# Reshaping a nanobody against a ferredoxin subunit

A glutamine, set between a glycine and a proline in a target loop, offers its side chain and backbone for hydrogen bonding. The target is the ferredoxin subunit of 3-phenylpropionate/cinnamic acid dioxygenase from Planctomycetota, possibly just one domain of it. All structures here are predicted, and every outcome is computed from them rather than measured.

Target: MEGYELVAKESEFEQDGRKEVIVDDVPVLLIKQDGKYYAIEDVCSHDGQPLTDGPIENCQITCPRHGAKFDLATGAALCMPATEGIPTYDIKIEAGEIWLCEN

Starting nanobody: QVQLQESGGGLVQPGGSLRLSCAASGSIVDILAMGWYRQVPGKERELVATINKYDETAFADSARGRFTISRGNAKNTVYLQMNNLKPEDTAVYYCWSVTLSNPRSGTWGQGTQVTVSS

Predicted structure:
Amino acid sequence: MEGYELVAKESEFEQDGRKEVIVDDVPVLLIKQDGKYYAIEDVCSHDGQPLTDGPIENCQITCPRHGAKFDLATGAALCMPATEGIPTYDIKIEAGEIWLCEN
Amino acid sequence: QVQLQESGGGLVQPGGSLRLSCAASGSIVDILAMGWYRQVPGKERELVATINKYDETAFADSARGRFTISRGNAKNTVYLQMNNLKPEDTAVYYCWSVTLSNPRSGTWGQGTQVTVSS
Repeated sequence: MEGYELVAKESEFEQDGRKEVIVDDVPVLLIKQDGKYYAIEDVCSHDGQPLTDGPIENCQITCPRHGAKFDLATGAALCMPATEGIPTYDIKIEAGEIWLCEN
Repeated sequence: QVQLQESGGGLVQPGGSLRLSCAASGSIVDILAMGWYRQVPGKERELVATINKYDETAFADSARGRFTISRGNAKNTVYLQMNNLKPEDTAVYYCWSVTLSNPRSGTWGQGTQVTVSS
């Protein structure tokens, strides 16, 4: 699959959850929420800290330190103090395998 | 454009301590955060600890309470103090940094081996 990198199997996500992965030397957070997958760069654009443990609600992840929120589907910054969005990754699922590509 | 040089790894007995150092050089004025990841052979890299330019820290659950992270006076060096080390802490430890100006250009060090065994 051109441009895509294998990062996980669907069997790892029998329930909603998240997995830290590395894609082309970039920390990425793979998320399953309400049966749907998302992938975002695991770095808050405001303070450089990981988003790994951030609460997820309404298709948004919140940085627990200063309350910056990002949309999981688009990576858009939704409130201060973040002013920049974060990169997202395209996801393909084939034969029970989850593949990511830079968006 | 940022180069990272790690040091301080080695062999230690369970319950022991090590202090890892990472010095950044090059275009260091844009660094937003620095920290440490580790990798056990056959597994993916996982976060250990980070510190940002505001001196705020984050730790993985496995490190919380045993490890501390700090910056040197010049703010281009970070230290990971690892106490009460356990065999499961055995890994290659990588220094990591990120700049805001190019979010997909995070930089990794070469790695330093930490081995905890009796």

Numbering runs sequentially along each chain, without an antibody scheme. Every substitution is in the nanobody, and each step is compared with the baseline, the best design so far.

## Step 1: Asn52Ser/Ala58Leu

In CDR2, Asn52 hydrogen-bonds to the target's Asp47 backbone, while Ala58 only grazes target Pro50. What does this pair do?

Prediction: The modelled interface improves, and both substitutions stay. Ser52 gives up that bond but still touches target Gln49, and Leu58 rests on Pro50. Covering the proline's nonpolar ring may help, though neither change is tested alone.

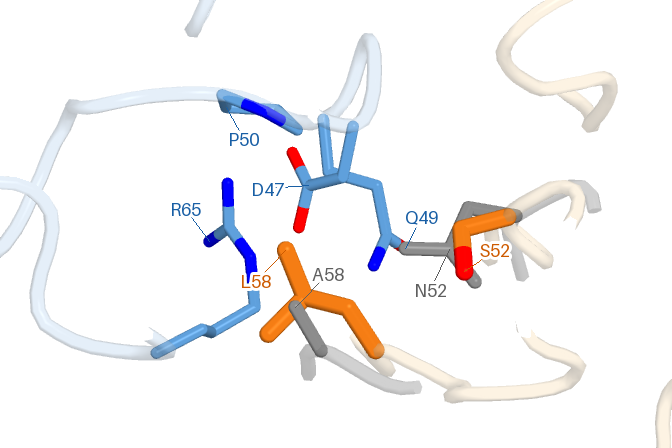
Asn52Ser/Ala58Leu near target Asp47, Gln49 and Pro50, with old side chains gray, new ones orange and target residues blue. The close-ups each come from a single predicted structure, whose polar contacts are dashed; the text counts only contacts that most of the models share.

## Step 2: Tyr54Gly/Leu100Val

Tyr54 in CDR2 lies against target His46 and Asp47, hydrogen-bonding to the histidine; Leu100 in CDR3 brushes target Ser45. Can both shrink?

Prediction: The pair destabilizes the modelled complex and is dropped. Neither new residue keeps a steady contact. Losing tyrosine's ring and hydrogen bond is the likelier cost.

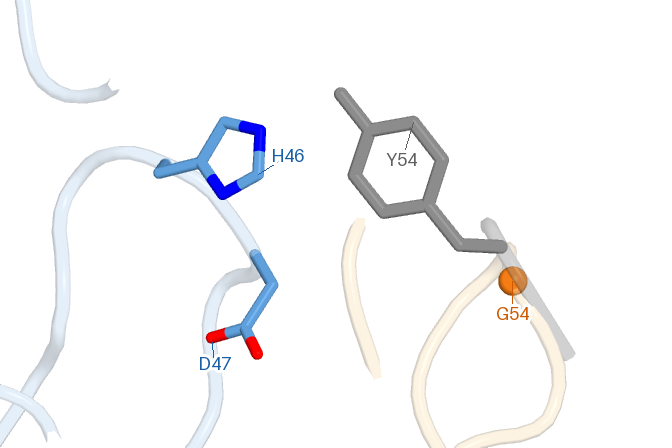
Tyr54Gly beside target His46 and Asp47.

## Step 3: Val98Thr/Ser105His

In CDR3, Val98 touches target Val43 and Gly48, and Ser105 skims target Val26 and Glu41. How do threonine and histidine fare?

Prediction: They are expected to stabilize the complex and join the baseline. Thr98 hydrogen-bonds to the Gly48 backbone, while His105 only brushes Glu41. Framework Arg45 gains a salt bridge to target Asp25. Threonine adds a hydroxyl to a valine-like shape, which plausibly suits exposed backbone.

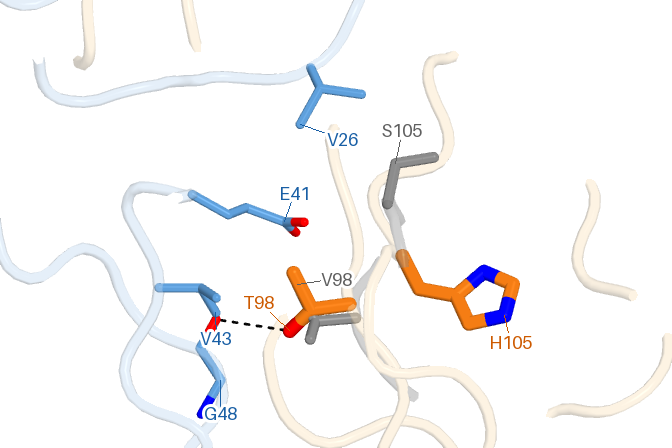
Val98Thr/Ser105His with target Val26, Glu41, Val43 and Gly48.

## Step 4: Ile51Met/Ser52Phe

Ser52 sits against target Gln49, which its CDR2 neighbour Ile51 hardly reaches. What happens with methionine and phenylalanine?

Prediction: The modelled interface deteriorates sharply, and the baseline stands. No reliable binding arrangement emerges. Phenylalanine may crowd the target loop, but methionine could also contribute.

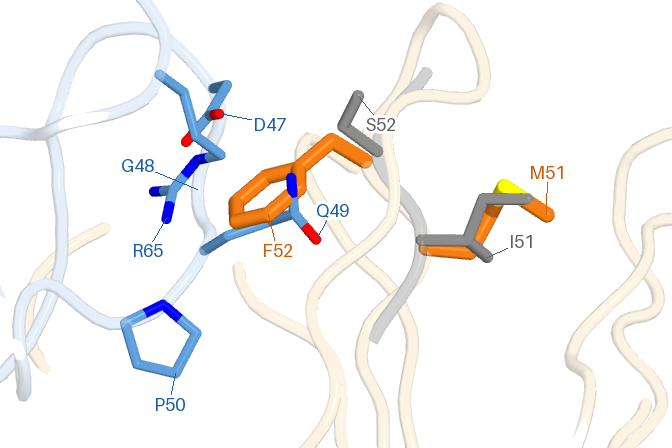
Ile51Met/Ser52Phe laid onto the earlier design's pose, near target Asp47, Gly48 and Gln49.

## Step 5: Thr98Lys

Thr98 hydrogen-bonds to the backbone of target Gly48. Does a long, positive side chain suit this spot?

Prediction: Lysine is computed to destabilize the complex, so threonine stays. Lys98 forms a salt bridge with target Glu41, but the Gly48 bond disappears, as does the bridge from nanobody Arg45 to target Asp25. The new charge pair apparently cannot repay those losses.

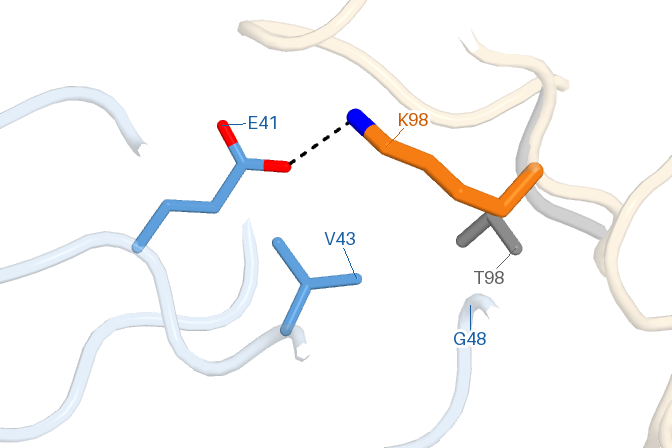
Thr98Lys with target Glu41, Val43 and Gly48.

## Step 6: Leu58Lys/Arg104Glu

Leu58 covers target Pro50. Arg104 in CDR3 touches target Glu41 and Pro87 and forms a salt bridge with target Glu102. What follows from changing the charge at both positions?

Prediction: A large deterioration of the modelled interface rules out the pair. Its placement is too uncertain to read contacts. Glu104 would probably face acidic neighbours, and Lys58 would put charge beside a nonpolar ring.

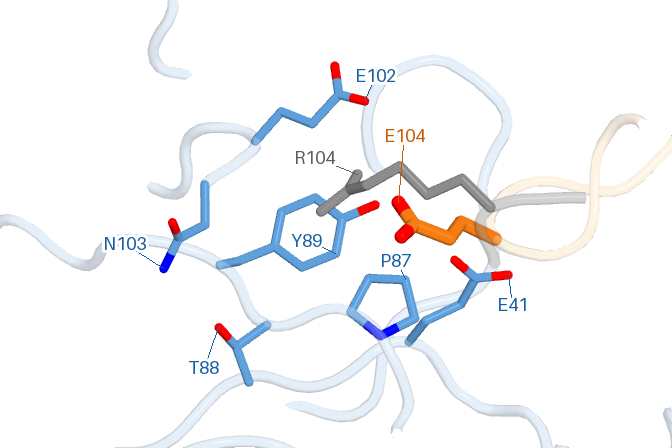
Arg104Glu laid onto the earlier design's pose, near target Glu41, Pro87 and Glu102.

## Step 7: Thr50Asn/Glu56Ser

In CDR2, Thr50 hydrogen-bonds to target Gln49 and touches target Pro50. Glu56 bonds to Gln49 through its backbone and also to target His66, but sits near the like-charged target Asp47. Can other polar residues serve?

Prediction: These strongly destabilize the modelled complex and are discarded. No dependable pose is found. Any relief of charge repulsion seems outweighed, perhaps by disrupted hydrogen bonds.

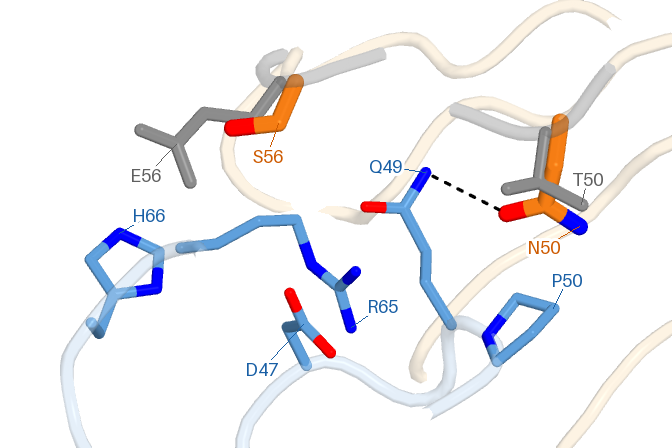
Thr50Asn/Glu56Ser with target Asp47, Gln49, Pro50 and His66.

## Step 8: Arg104Thr

Arg104 reaches across target Pro87 to its salt bridge with target Glu102. What does a short, neutral residue do here?

Prediction: The modelled interface improves, and Thr104 is carried forward. The bridge goes, but threonine nestles against target Val43, Ile86 and Pro87. Nanobody Pro103 now meets target Ser45, and His105 meets target Val26. A compact fit on this nonpolar patch appears more valuable than the charge pair.

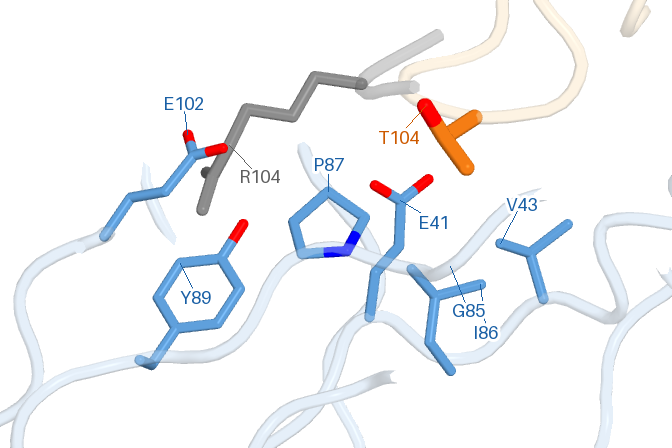
Arg104Thr among target Val43, Ile86, Pro87 and Glu102.

## Step 9: Thr50Arg/Leu58Ile

Thr50 and Leu58 both touch target Pro50, and Thr50 hydrogen-bonds to target Gln49. How do arginine and isoleucine compare?

Prediction: They are expected to destabilize the complex severely, leaving the baseline unchanged. The model finds no trustworthy pose. Arginine is the more drastic change and may not fit, though its effect is not isolated.

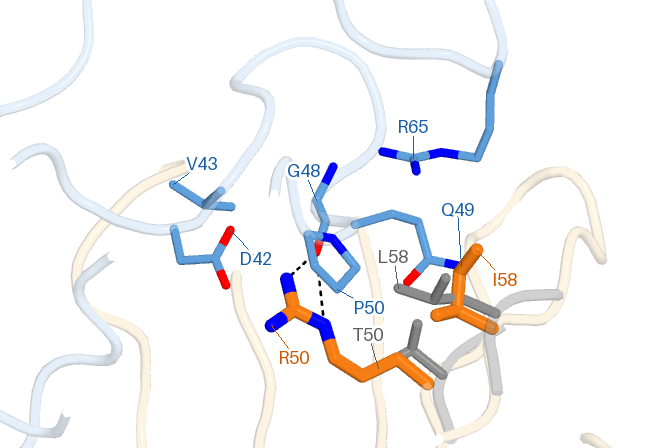
Thr50Arg/Leu58Ile near target Gly48, Gln49 and Pro50.

## Step 10: Ile28Asp/Thr57Glu

Ile28 in CDR1 has no steady target contact, and Thr57 in CDR2 only grazes target Gln49. Do acidic residues here make a difference?

Prediction: The pair stabilizes the modelled complex and enters the baseline. Neither residue gains a contact, although nanobody Tyr54 settles against target His46 and Asp47. The effect may be indirect; the substituted residues' own contacts do not explain it.

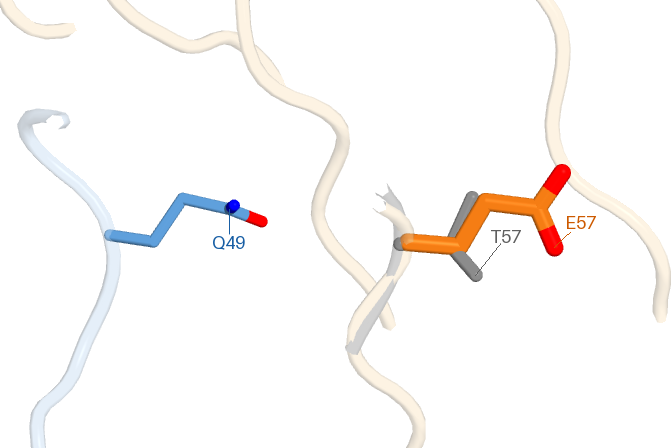
Thr57Glu beside target Gln49.

## Step 11: Thr104Ser

Thr104 lies on target Val43, Ile86 and Pro87. What happens without its methyl group?

Prediction: The modelled interface deteriorates, so threonine remains. Ser104 keeps only Pro87, and nanobody His105 loses its own contact with that proline. The methyl probably fills space that serine leaves empty.

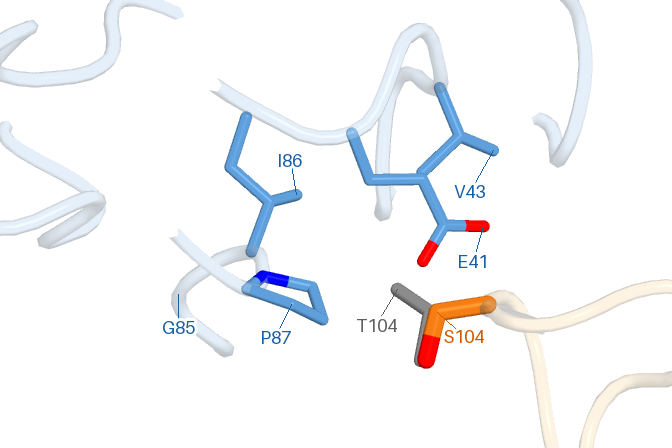
Thr104Ser with target Val43, Ile86 and Pro87.

## Step 12: Ile51Arg/Thr104Arg

The backbone of Ile51 now hydrogen-bonds to target Gln49, while Thr104 occupies the target's nonpolar patch. How does arginine fare at both positions?

Prediction: The computed complex is greatly destabilized, and neither is kept. Arg51 retains the backbone bond, but Arg104 touches only target Pro87, releasing Val43 and Ile86. That points to position 104, without clearing Arg51.

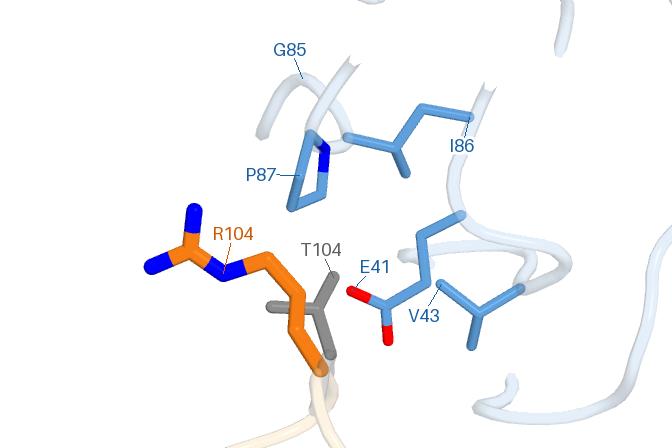
Thr104Arg near target Val43, Ile86 and Pro87.

## Step 13: Ser52Asn/Glu57Asp

Ser52 rests against target Gln49, and Glu57 just brushes it. What comes of restoring asparagine and shortening the acid?

Prediction: The modelled interface is essentially unchanged, and the baseline holds. Asn52 hydrogen-bonds to target Asp47 and Gln49, while Asp57 stays peripheral. Nanobody Tyr54 loses Asp47 and Thr104 loses target Ile86, so gains and losses may cancel.

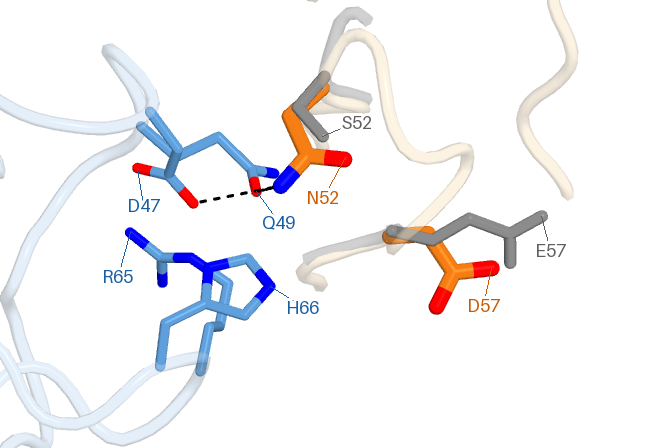
Ser52Asn/Glu57Asp beside target Asp47 and Gln49.

## Step 14: Ser52Ala/His105Val

Ser52 touches target Gln49. His105 by now lies against target Val26 and Pro87 and hydrogen-bonds to target Glu41 and Glu102. Can nonpolar residues replace them?

Prediction: The modelled interface deteriorates markedly, and the pair is set aside. Ala52 still meets Gln49, but Val105 merely skims Glu41, and nanobody Tyr54 loses its contacts. Valine's side chain cannot bond to the glutamates, making it the likelier cause.

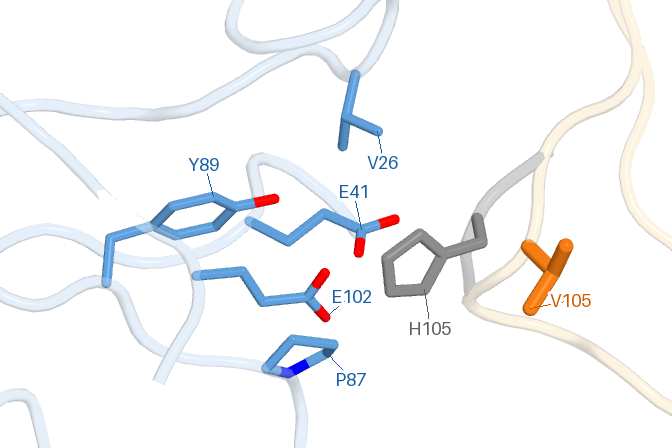
His105Val with target Val26, Glu41, Pro87 and Glu102.

## Step 15: Thr50Gln/Thr104Ser

Thr50 engages target Gln49 and Pro50, and Thr104 covers target Val43, Ile86 and Pro87. What if both threonines change?

Prediction: A large destabilization is expected, so both threonines stay. Gln50 bonds to the target's Gly48 backbone instead of Gln49, and it leaves Pro50, as do nanobody Leu47 and Trp96. Ser104 again keeps only Pro87. Serine alone cost less in step 11, suggesting that glutamine adds harm.

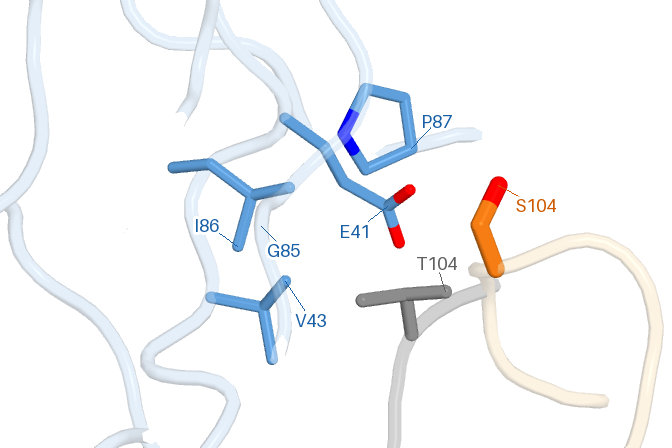
Thr104Ser beside target Val43, Ile86 and Pro87.

## Step 16: Leu58Tyr/Thr104Arg

Leu58 rests on target Pro50, and Thr104 on the patch around target Ile86. How do larger residues fare?

Prediction: They badly destabilize the modelled complex and are not retained. Tyr58 trades Pro50 for a hydrogen bond to target Asp53, while Arg104 holds only target Pro87. Lost nonpolar contact at either position could be responsible.

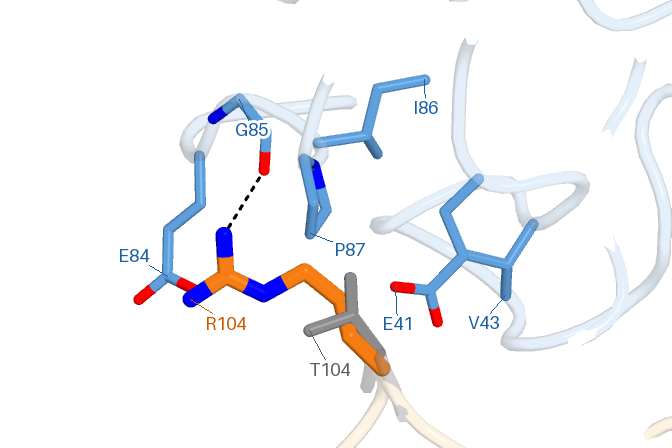
Thr104Arg with target Val43, Glu84, Ile86 and Pro87.

## Step 17: Thr98Ser

Thr98 both leans on target Gly48 and hydrogen-bonds to its backbone. Is the hydroxyl enough?

Prediction: With serine the modelled interface deteriorates, so the baseline stays. The bond survives, but the close packing against Gly48 goes, and nanobody Trp96 loses target Pro50. This position seems to benefit from both hydroxyl and methyl.

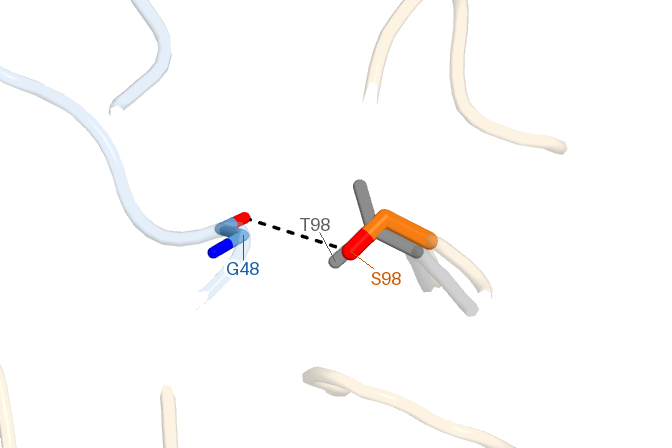
Thr98Ser beside target Gly48.

## Step 18: Thr104Arg

Thr104 contacts target Val43, Ile86 and Pro87. What does arginine do by itself?

Prediction: The modelled interface deteriorates steeply, and threonine is kept. Arg104 touches only Pro87, without regaining its salt bridge to target Glu102. Nanobody Pro103 and His105 lose target Ser45 and Pro87, respectively. Arginine's length probably unsettles CDR3, and it could alone account for the losses in steps 12 and 16.

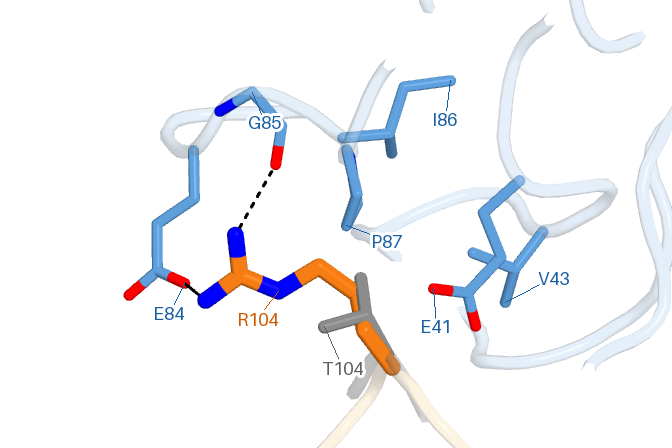
Thr104Arg alone, near target Val43, Ile86 and Pro87.

## The resulting design

The best design comes from step 10 and carries Ile28Asp/Asn52Ser/Thr57Glu/Ala58Leu/Val98Thr/Arg104Thr/Ser105His. Its interface is confidently modelled and predicted to be far better than the starting one.

Final nanobody: QVQLQESGGGLVQPGGSLRLSCAASGSDVDILAMGWYRQVPGKERELVATISKYDEELFADSARGRFTISRGNAKNTVYLQMNNLKPEDTAVYYCWSTTLSNPTHGTWGQGTQVTVSS

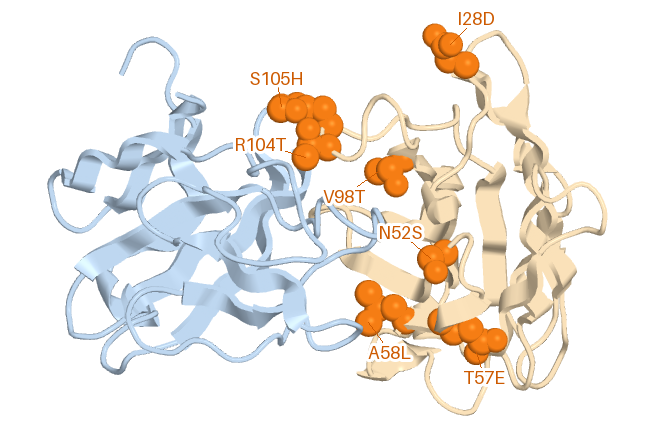
The whole final complex, with the target pale blue, the nanobody pale orange and side chains that differ from the start as orange spheres.

## What this target wants

Along the target loop from His46 to Pro50, the predictions favor compact polar residues with nonpolar cover nearby. Nanobody Thr50 and the Ile51 and Glu56 backbones bond to target Gln49, Thr98 bonds to target Gly48, Tyr54 lies on target His46 and Asp47, and Leu58 covers target Pro50. Position 52 appears to accept serine or asparagine.

Across the rest of the site, they favor a short, branched Thr104 on target Val43, Ile86 and Pro87, and a hydrogen-bonding His105 beside target Glu41 and Glu102. Framework Tyr37, Arg45 and Trp108, never varied, hold the edge at target Asp25 and Pro27.

The clearest things to avoid, each tested alone, are long positive residues at nanobody positions 98 and 104, even where a salt bridge is available, and trimming either threonine to serine. Paired substitutions also caution against replacing Thr50, Tyr54, Leu58 or His105, or putting a bulky ring at position 52.